Student: A target tyrosine sits on a loop just ahead of a strand, facing two helices of a 90-residue minibinder. The target is Cys-tRNA(Pro)/Cys-tRNA(Cys) deacylase.

Target sequence: MAAGRTKTTYTLHPYEAPEESDGHSYGADAADALGVPHHRVFKTLVAEVDGVFTVGVVPVAGSLDLKALAAAVGGKKAIMADPGRAEKITGYVRGGISPLGQRKRLRTVIDSSVTSLVSVYVSAGRRGLQMELAPADLIALTEAVTAPIAAP

Starting binder: QPLPKTLKEEYLLAFNQIKEAQPGKPVKELLDILYDNLPFVLFFFAHRNGLDAEDPELRKEALDAVKEIAEENGDKSFSKEEFYRKHWGN

Computed backbone of the complex, before any changes:
Amino acid sequence: MAAGRTKTTYTLHPYEAPEESDGHSYGADAADALGVPHHRVFKTLVAEVDGVFTVGVVPVAGSLDLKALAAAVGGKKAIMADPGRAEKITGYVRGGISPLGQRKRLRTVIDSSVTSLVSVYVSAGRRGLQMELAPADLIALTEAVTAPIAAP
Amino acid sequence: QPLPKTLKEEYLLAFNQIKEAQPGKPVKELLDILYDNLPFVLFFFAHRNGLDAEDPELRKEALDAVKEIAEENGDKSFSKEEFYRKHWGN
């Protein structure tokens, strides 16, 4: 039904975020609190590829493959962005960075594993809140390229 | 439920989801979650309607909608200027 594709929806999932976190487990904490398989929850990381801010969206269980990220955008060298700069450019704090609704839209690459999911969970802009939506909608909203940018 | 047609309806949908997920929470805490996610809900509304989520006038309309919801739920202290600066300042 063509009408179903124009009825894009989302579901917000608040949860109790742990008070103590080592900073790299935020997405896994969300998945556990919500009772959702980790492969359906994606974390949002900010890198710089040849000096240009570039967002990588990867499963929470994996890490961002910087070499693959650079290749996905036709660049040569990627580094993780400084956390303070990432927070300033996105308007989000660490642990709550979303691929959506950023102050200024950044070039975004989503790990290709997203295309095999019925729905995906991403941060909705703060710790303690996830958004569930269809992968096709996430890709369209971010204008992202999909590529194999996740590493175990 | 039919899809939201106005920004206020969109934010009410989001607020109702927040309330249903966290029964028993004080309403101000639920409103604070909505306030922190102002840009996120706007992004979906804009996409669904073929609008530009970075349009300052649309952002102001989003703040108007949230202010109405805040006041209907007993929060008279919501500042549109504060949250515009927080989410879209600089």
């Amino acid at each position: 039904m063509a009408a179903g594709r124009t009825k894009t929806t989302y579901t917000l999932h608040p949860y109790e975020a742990p008070e103590e976190s080592d900073g790299h487990s935020y997405g896994a904490d969300a998945a556990d609190a919500l009772g959702v398989p980790h492969h359906r929850v994606f974390k949002t990381l900010v890198a710089e590829v040849d000096g240009v801010f570039t967002v990588g969206v990867v499963p929470v269980a994996g890490s961002l493959d910087l070499k693959a990220l650079a290749a996905a955008v036709g660049g040569k060298k990627a580094i993780m962005a400084d956390p303070g700069r990432a927070e300033k450019i996105t308007g989000y704090v660490r642990g709550g960075i979303s691929p959506l609704g950023q102050r200024k839209r950044l070039r975004t690459v989503i790990d290709s594993s997203v295309t095999s999911l019925v729905s995906v969970y991403v941060s909705a802009g703060r710790r303690g809140l996830q958004m569930e939506l269809a992968p096709a909608d996430l890709i369209a909203l971010t204008e992202a390229v999909t590529a194999p940018i996740a590493a175990p | 439920q039919p899809l939201p047609k106005t920004l206020k309806e969109e934010y009410l949908l989001a607020f109702n989801q927040i309330k249903e997920a966290q029964p028993g929470k004080p309403v101000k805490e639920l409103l604070d979650i909505l306030y922190d996610n102002l840009p996120f809900v706007l992004f979906f509304f804009a996409h669904r309607n073929g609008l530009d989520a970075e349009d300052p006038e649309l952002r102001k309309e989003a703040l108007d909608a949230v202010k109405e919801i805040a006041e209907e739920n007993g929060d008279k202290s919501f500042s549109k200027e504060e949250f515009y600066r927080k989410h879209w300042g600089n």

Tutor: That is Tyr10. Nothing here rests on measurement; structures and outcomes are all predicted. Each mutant is compared with the parent sequence, meaning the best design so far.

Student: Is F44V a gain-of-affinity replacement?

Tutor: Yes, predicted affinity improves, and it is carried forward. Phe44, in the binder's second helix, lies against target Thr8, Tyr10, Met131 and Leu141. Valine keeps only Tyr10, while binder His47 gains target Ala140. A smaller side chain may let the helix settle better.

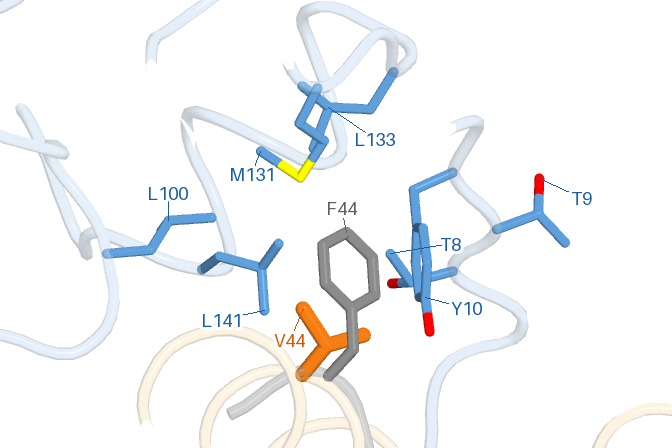
F44V, with the old side chain gray, the new one orange, and target residues including Thr8, Tyr10, Met131 and Leu141 blue. The close-ups each come from a single predicted structure, whose polar contacts are dashed; the text follows the consensus of the predictions, so the two can differ.

Student: Does D36S loosen or tighten the binder's grip?

Tutor: Neither, the modelled grip is essentially unchanged, so Asp36 stays. Serine at this second-helix position still touches target Arg126 but loses the salt bridge, which apparently adds little.

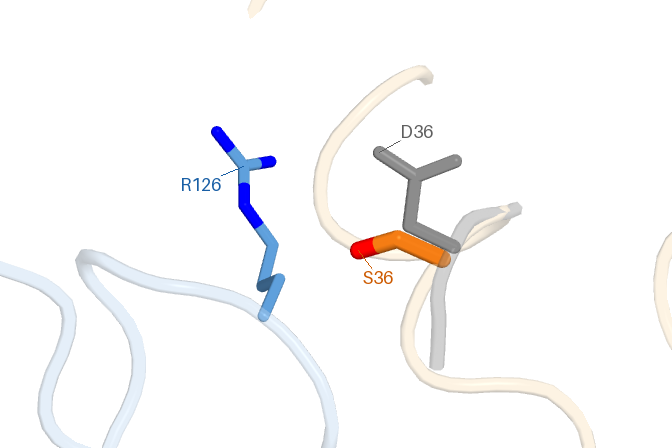
D36S beside target Arg126.

Student: Does G89Q weaken or strengthen binding?

Tutor: It weakens predicted binding. The backbone of Gly89, in the binder's tail, hydrogen-bonds to target Arg103, whereas glutamine hardly reaches it. The bond may need glycine's flexibility.

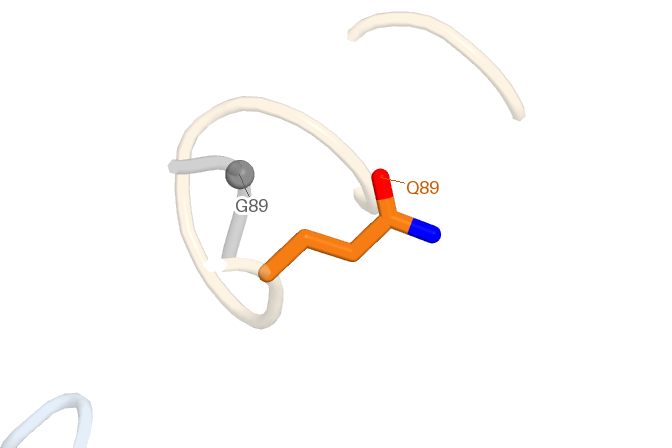
G89Q, with no target residue close enough to draw.

Student: Is R48K likely to harm binding?

Tutor: Yes, it is predicted to be harmful. Both residues bond backbone to backbone from the second helix to target Thr6, but lysine merely rests against target Thr8, where arginine hydrogen-bonds to the backbone. Positive charge alone seems insufficient.

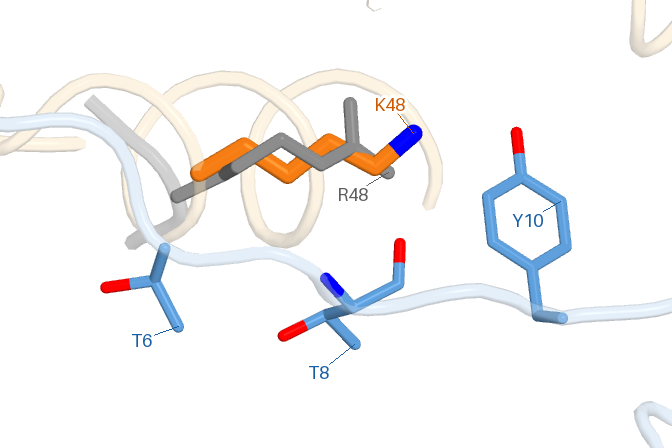
R48K with target Thr6, Thr8 and Tyr10.

Student: True or false: with K86E, the binder no longer binds as well as the parent sequence.

Tutor: True, it is expected to bind less well. This fourth-helix position loses its backbone hydrogen bond to target Arg103. Farther off, binder Gln17 trades a bond to the target's Tyr10 backbone for contact with Leu12, which binder Ile18 lets go. The charge reversal may shift the whole binder.

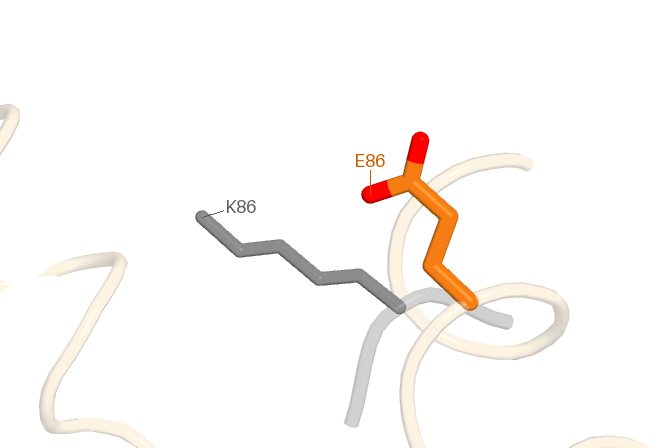
K86E, with no target residue near enough to show.

Student: Is I33E a replacement that gains affinity?

Tutor: Yes, computed affinity improves, and it joins the parent sequence. Ile33, in the second helix, touches target Leu129. Glutamate instead lies along target Arg126 and forms a salt bridge, so matching that loop's positive charge probably helps.

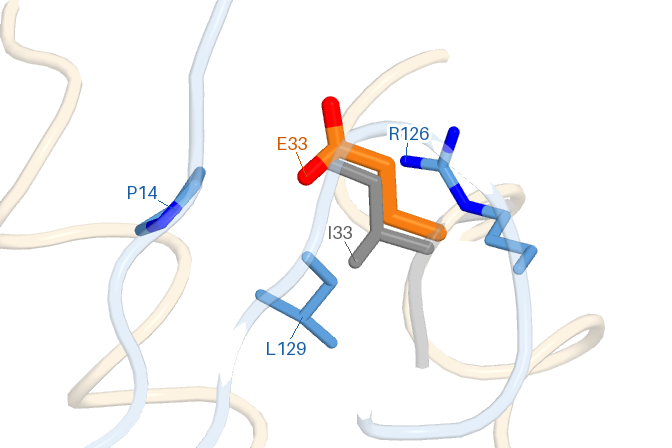
I33E with target Pro14, Arg126 and Leu129.

Student: Would you say R48S weakens or strengthens the grip?

Tutor: It weakens the predicted grip. Serine touches target Lys7 but loses the bonds to the Thr6 and Thr8 backbone, and a new salt bridge from binder Glu10 to Lys7 does not compensate. As with lysine, arginine's reach and hydrogen bonding seem to be missed.

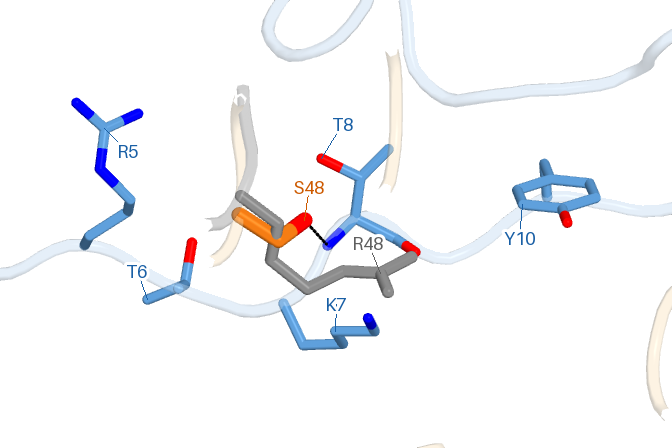
R48S with target Thr6, Lys7 and Thr8.

Student: Does L13F make binding weaker or stronger?

Tutor: Stronger, by prediction, so it is kept. Leu13, in the first helix, only grazes target Tyr10, while phenylalanine sits against it. Contact between the aromatic residues plausibly outweighs the loss of binder Gln17's bond to the Tyr10 backbone.

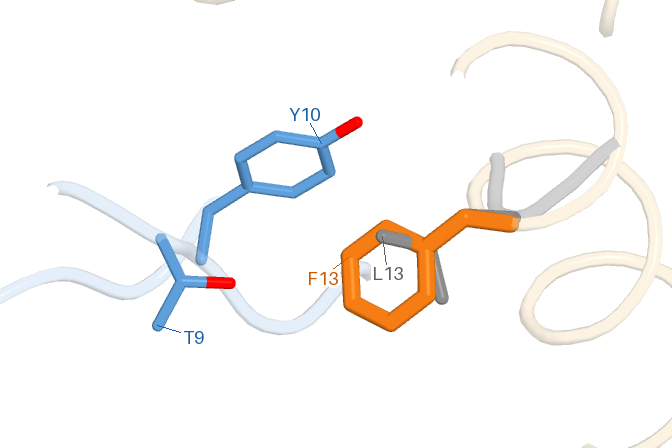
L13F beside target Thr9 and Tyr10.

Student: Is F40K likely to be harmful?

Tutor: Yes, binding is expected to suffer. Phe40, in the second helix, nestles among target Tyr10, Leu12, Ala124 and Met131; lysine meets Tyr92 and Ala124. Binder Glu54 and Arg59 also lose their hold on the target loop from Arg103 to Arg105. A charge is probably costly in this largely nonpolar patch.

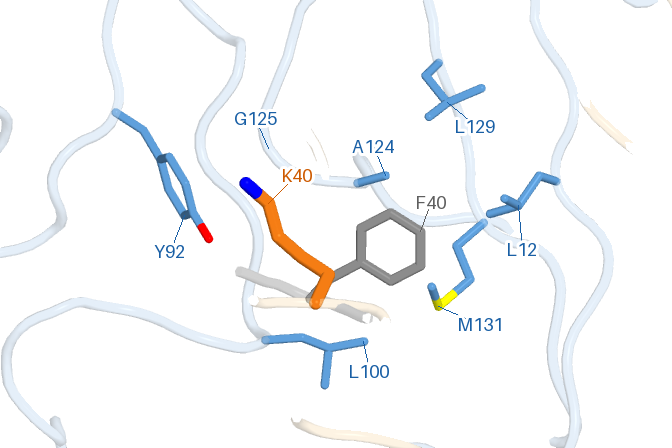
F40K with target Leu12, Tyr92, Ala124 and Met131.

Student: True or false: the H87A mutant binds less well than the parent sequence.

Tutor: False; it is predicted to bind about as well, and His87 stays. This fourth-helix position loses its backbone bond to target Arg103, and binder Glu54 and Arg59 again release that loop. The contacts do not explain why this is tolerated.

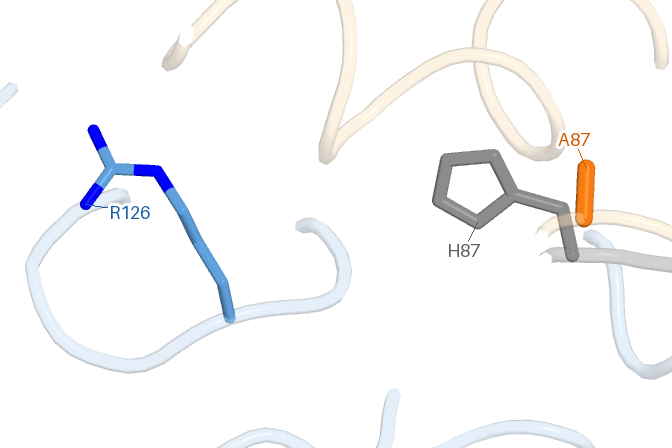
H87A with target Arg126.

Student: Is Q17W a gain-of-affinity replacement?

Tutor: No, it sharply reduces predicted affinity. Gln17, in the first helix, touches target Leu12 and hydrogen-bonds to its backbone. The mutant cannot be placed reliably on the target, so its contacts are unknown. A bulky ring may not fit where the slim amide meets the strand.

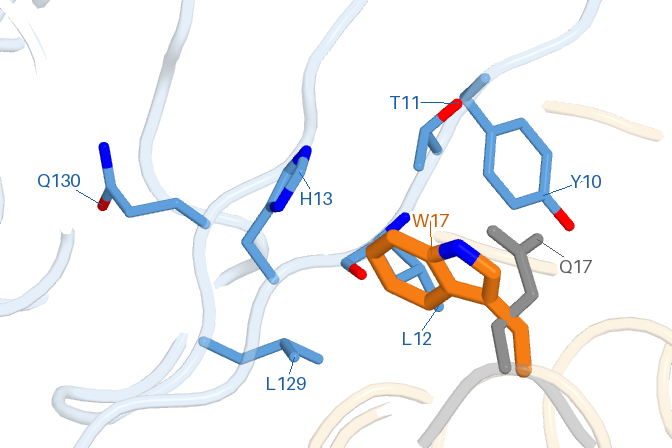
Q17W laid onto the parent sequence's pose, with target Tyr10, Thr11, Leu12 and Leu129.

Student: Does F43A slacken or strengthen the grip?

Tutor: It strengthens the modelled grip and is carried forward. Phe43, in the second helix, presses on target Leu100, Gly101 and Leu141, which alanine only brushes. Reduced contact does not explain a gain, though the ring may be crowding this surface.

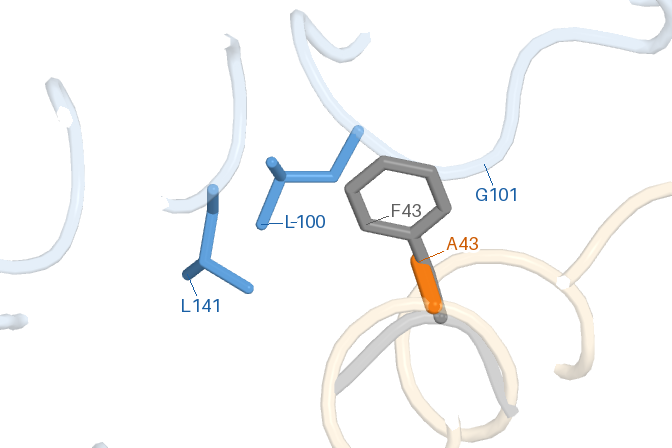
F43A with target Leu100, Gly101 and Leu141.

Student: Does R59H weaken or strengthen binding?

Tutor: Neither; predicted binding is steady, and Arg59 remains. From the third helix, arginine hydrogen-bonds to the backbone of target Arg103, while histidine makes no lasting contact. That bond appears dispensable.

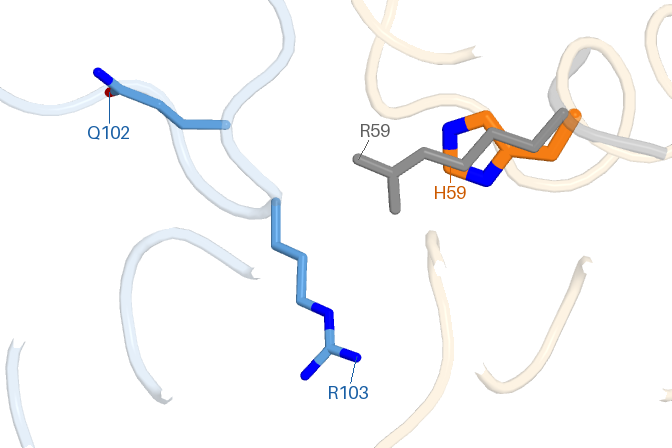
R59H with target Gln102 and Arg103.

Student: Is F40A likely to hurt binding?

Tutor: No, it is predicted to be beneficial and enters the parent sequence. Alanine gives up target Tyr10, Leu12, Ala124 and Met131 for Leu100. Meanwhile, binder Glu10 settles against Tyr10, and binder Asn37 reaches Leu12 and bonds to the Ala124 backbone. Unlike lysine, alanine may let its neighbours approach without burying a charge.

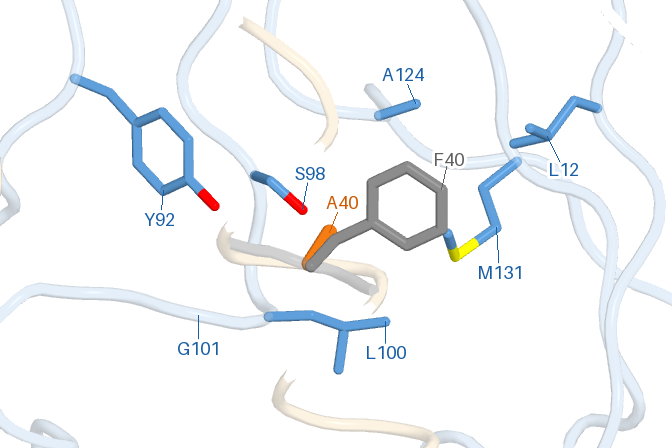
F40A with target Leu12, Leu100, Ala124 and Met131.

Student: True or false: with N37S, binding falls below that of the parent sequence.

Tutor: False; computed binding is about equal, so Asn37 stays in the second helix. Serine loses the bond to the target's Ala124 backbone and close contact with Leu12 and Leu129. Binder Ala40 and Val44 pick up target Ala124 and Met131 respectively, which may compensate.

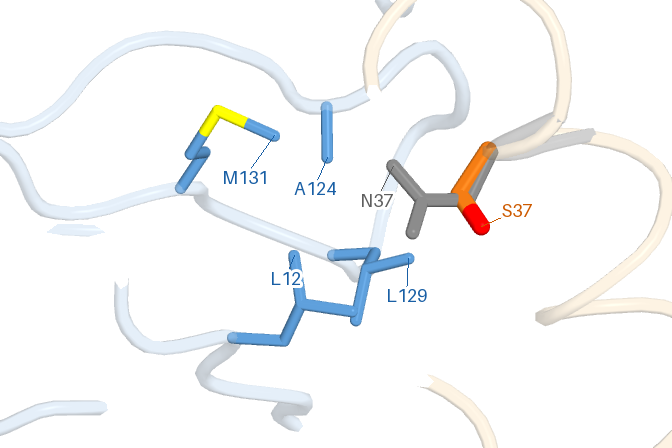
N37S with target Leu12, Ala124, Leu129 and Met131.

Student: Does E54Q bring a gain in affinity?

Tutor: No, predicted affinity is essentially unchanged, and Glu54 is retained. From a binder loop, either residue touches target Lys104 and hydrogen-bonds to the Arg105 backbone, so the negative charge seems unnecessary.

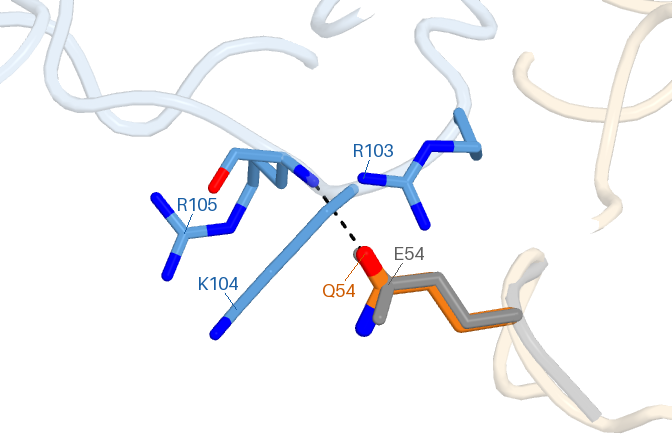
E54Q with target Arg103, Lys104 and Arg105.

Student: Is the grip weaker or stronger with L3F?

Tutor: Weaker, as modelled. Leu3, in the binder's opening loop, rests on target Lys7, and phenylalanine adds Thr9. However, binder Glu33 loses packing against target Arg126, and binder Asn37 leaves target Leu12, moving its bond from the Ala124 backbone to that of Gly125. Despite new packing around Ala124, the ring may nudge the binder into a poorer fit.

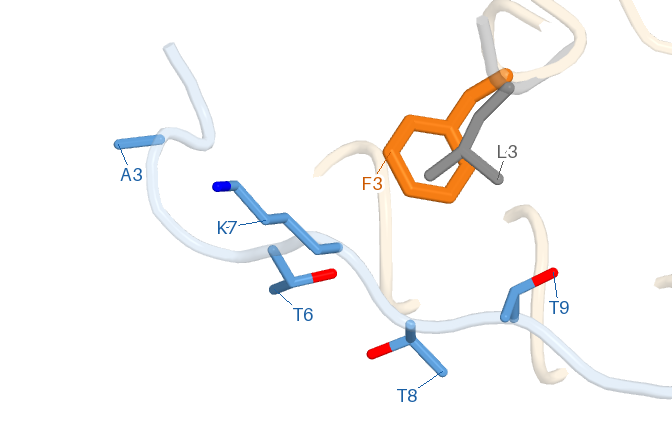
L3F with target Thr6, Lys7, Thr8 and Thr9.

Student: Does E54I weaken or strengthen binding?

Tutor: Neither; it is predicted to hold steady, and the parent sequence stands. Isoleucine loses target Lys104 and the Arg105 backbone bond, and just skims Arg103. A new salt bridge from binder Asp52 to Arg105 may offset that.

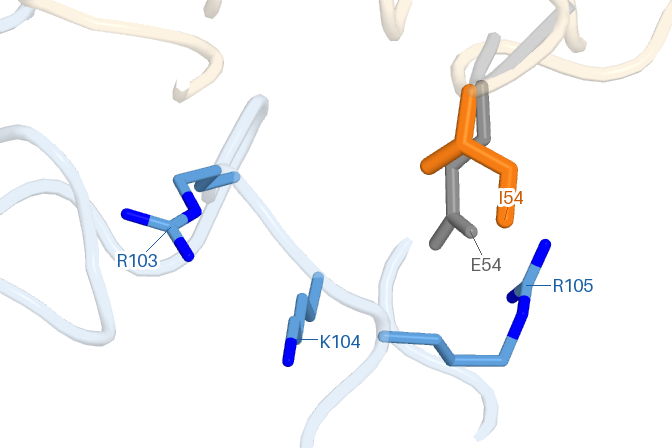
E54I with target Arg103, Lys104 and Arg105.

Student: Which design is best overall?

Tutor: The one carrying L13F, I33E, F40A, F43A and F44V. It is predicted to bind far better than the start, with a confidently modelled interface.

Its sequence: QPLPKTLKEEYLFAFNQIKEAQPGKPVKELLDELYDNLPAVLAVFAHRNGLDAEDPELRKEALDAVKEIAEENGDKSFSKEEFYRKHWGN

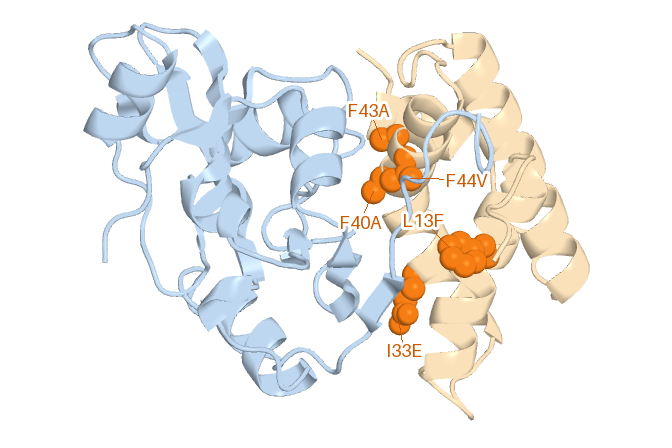
The final complex, with the target pale blue, the binder pale orange, and side chains that differ from the start as orange spheres.

Student: What does this target want from a binder?

Tutor: The predictions favor small nonpolar side chains on the second helix: alanine at 40 and 43 against target Leu100, and valine at 44 against target Thr8, Tyr10 and Leu141. Around these, they favor an aromatic ring at 13 beside Tyr10 and glutamate at 33 near target Arg126.

They also favor keeping binder Gln17 and Arg48, which hydrogen-bond to the target's backbone, and Lys86 and Gly89, whose own backbones bond to target Arg103. Binder positions 36, 37, 54, 59 and 87 tolerate the single replacements tried. The things to avoid are a bulky ring at 3 and especially at 17, lysine at 40, shorter substitutes for arginine at 48, glutamate at 86 and glutamine at 89.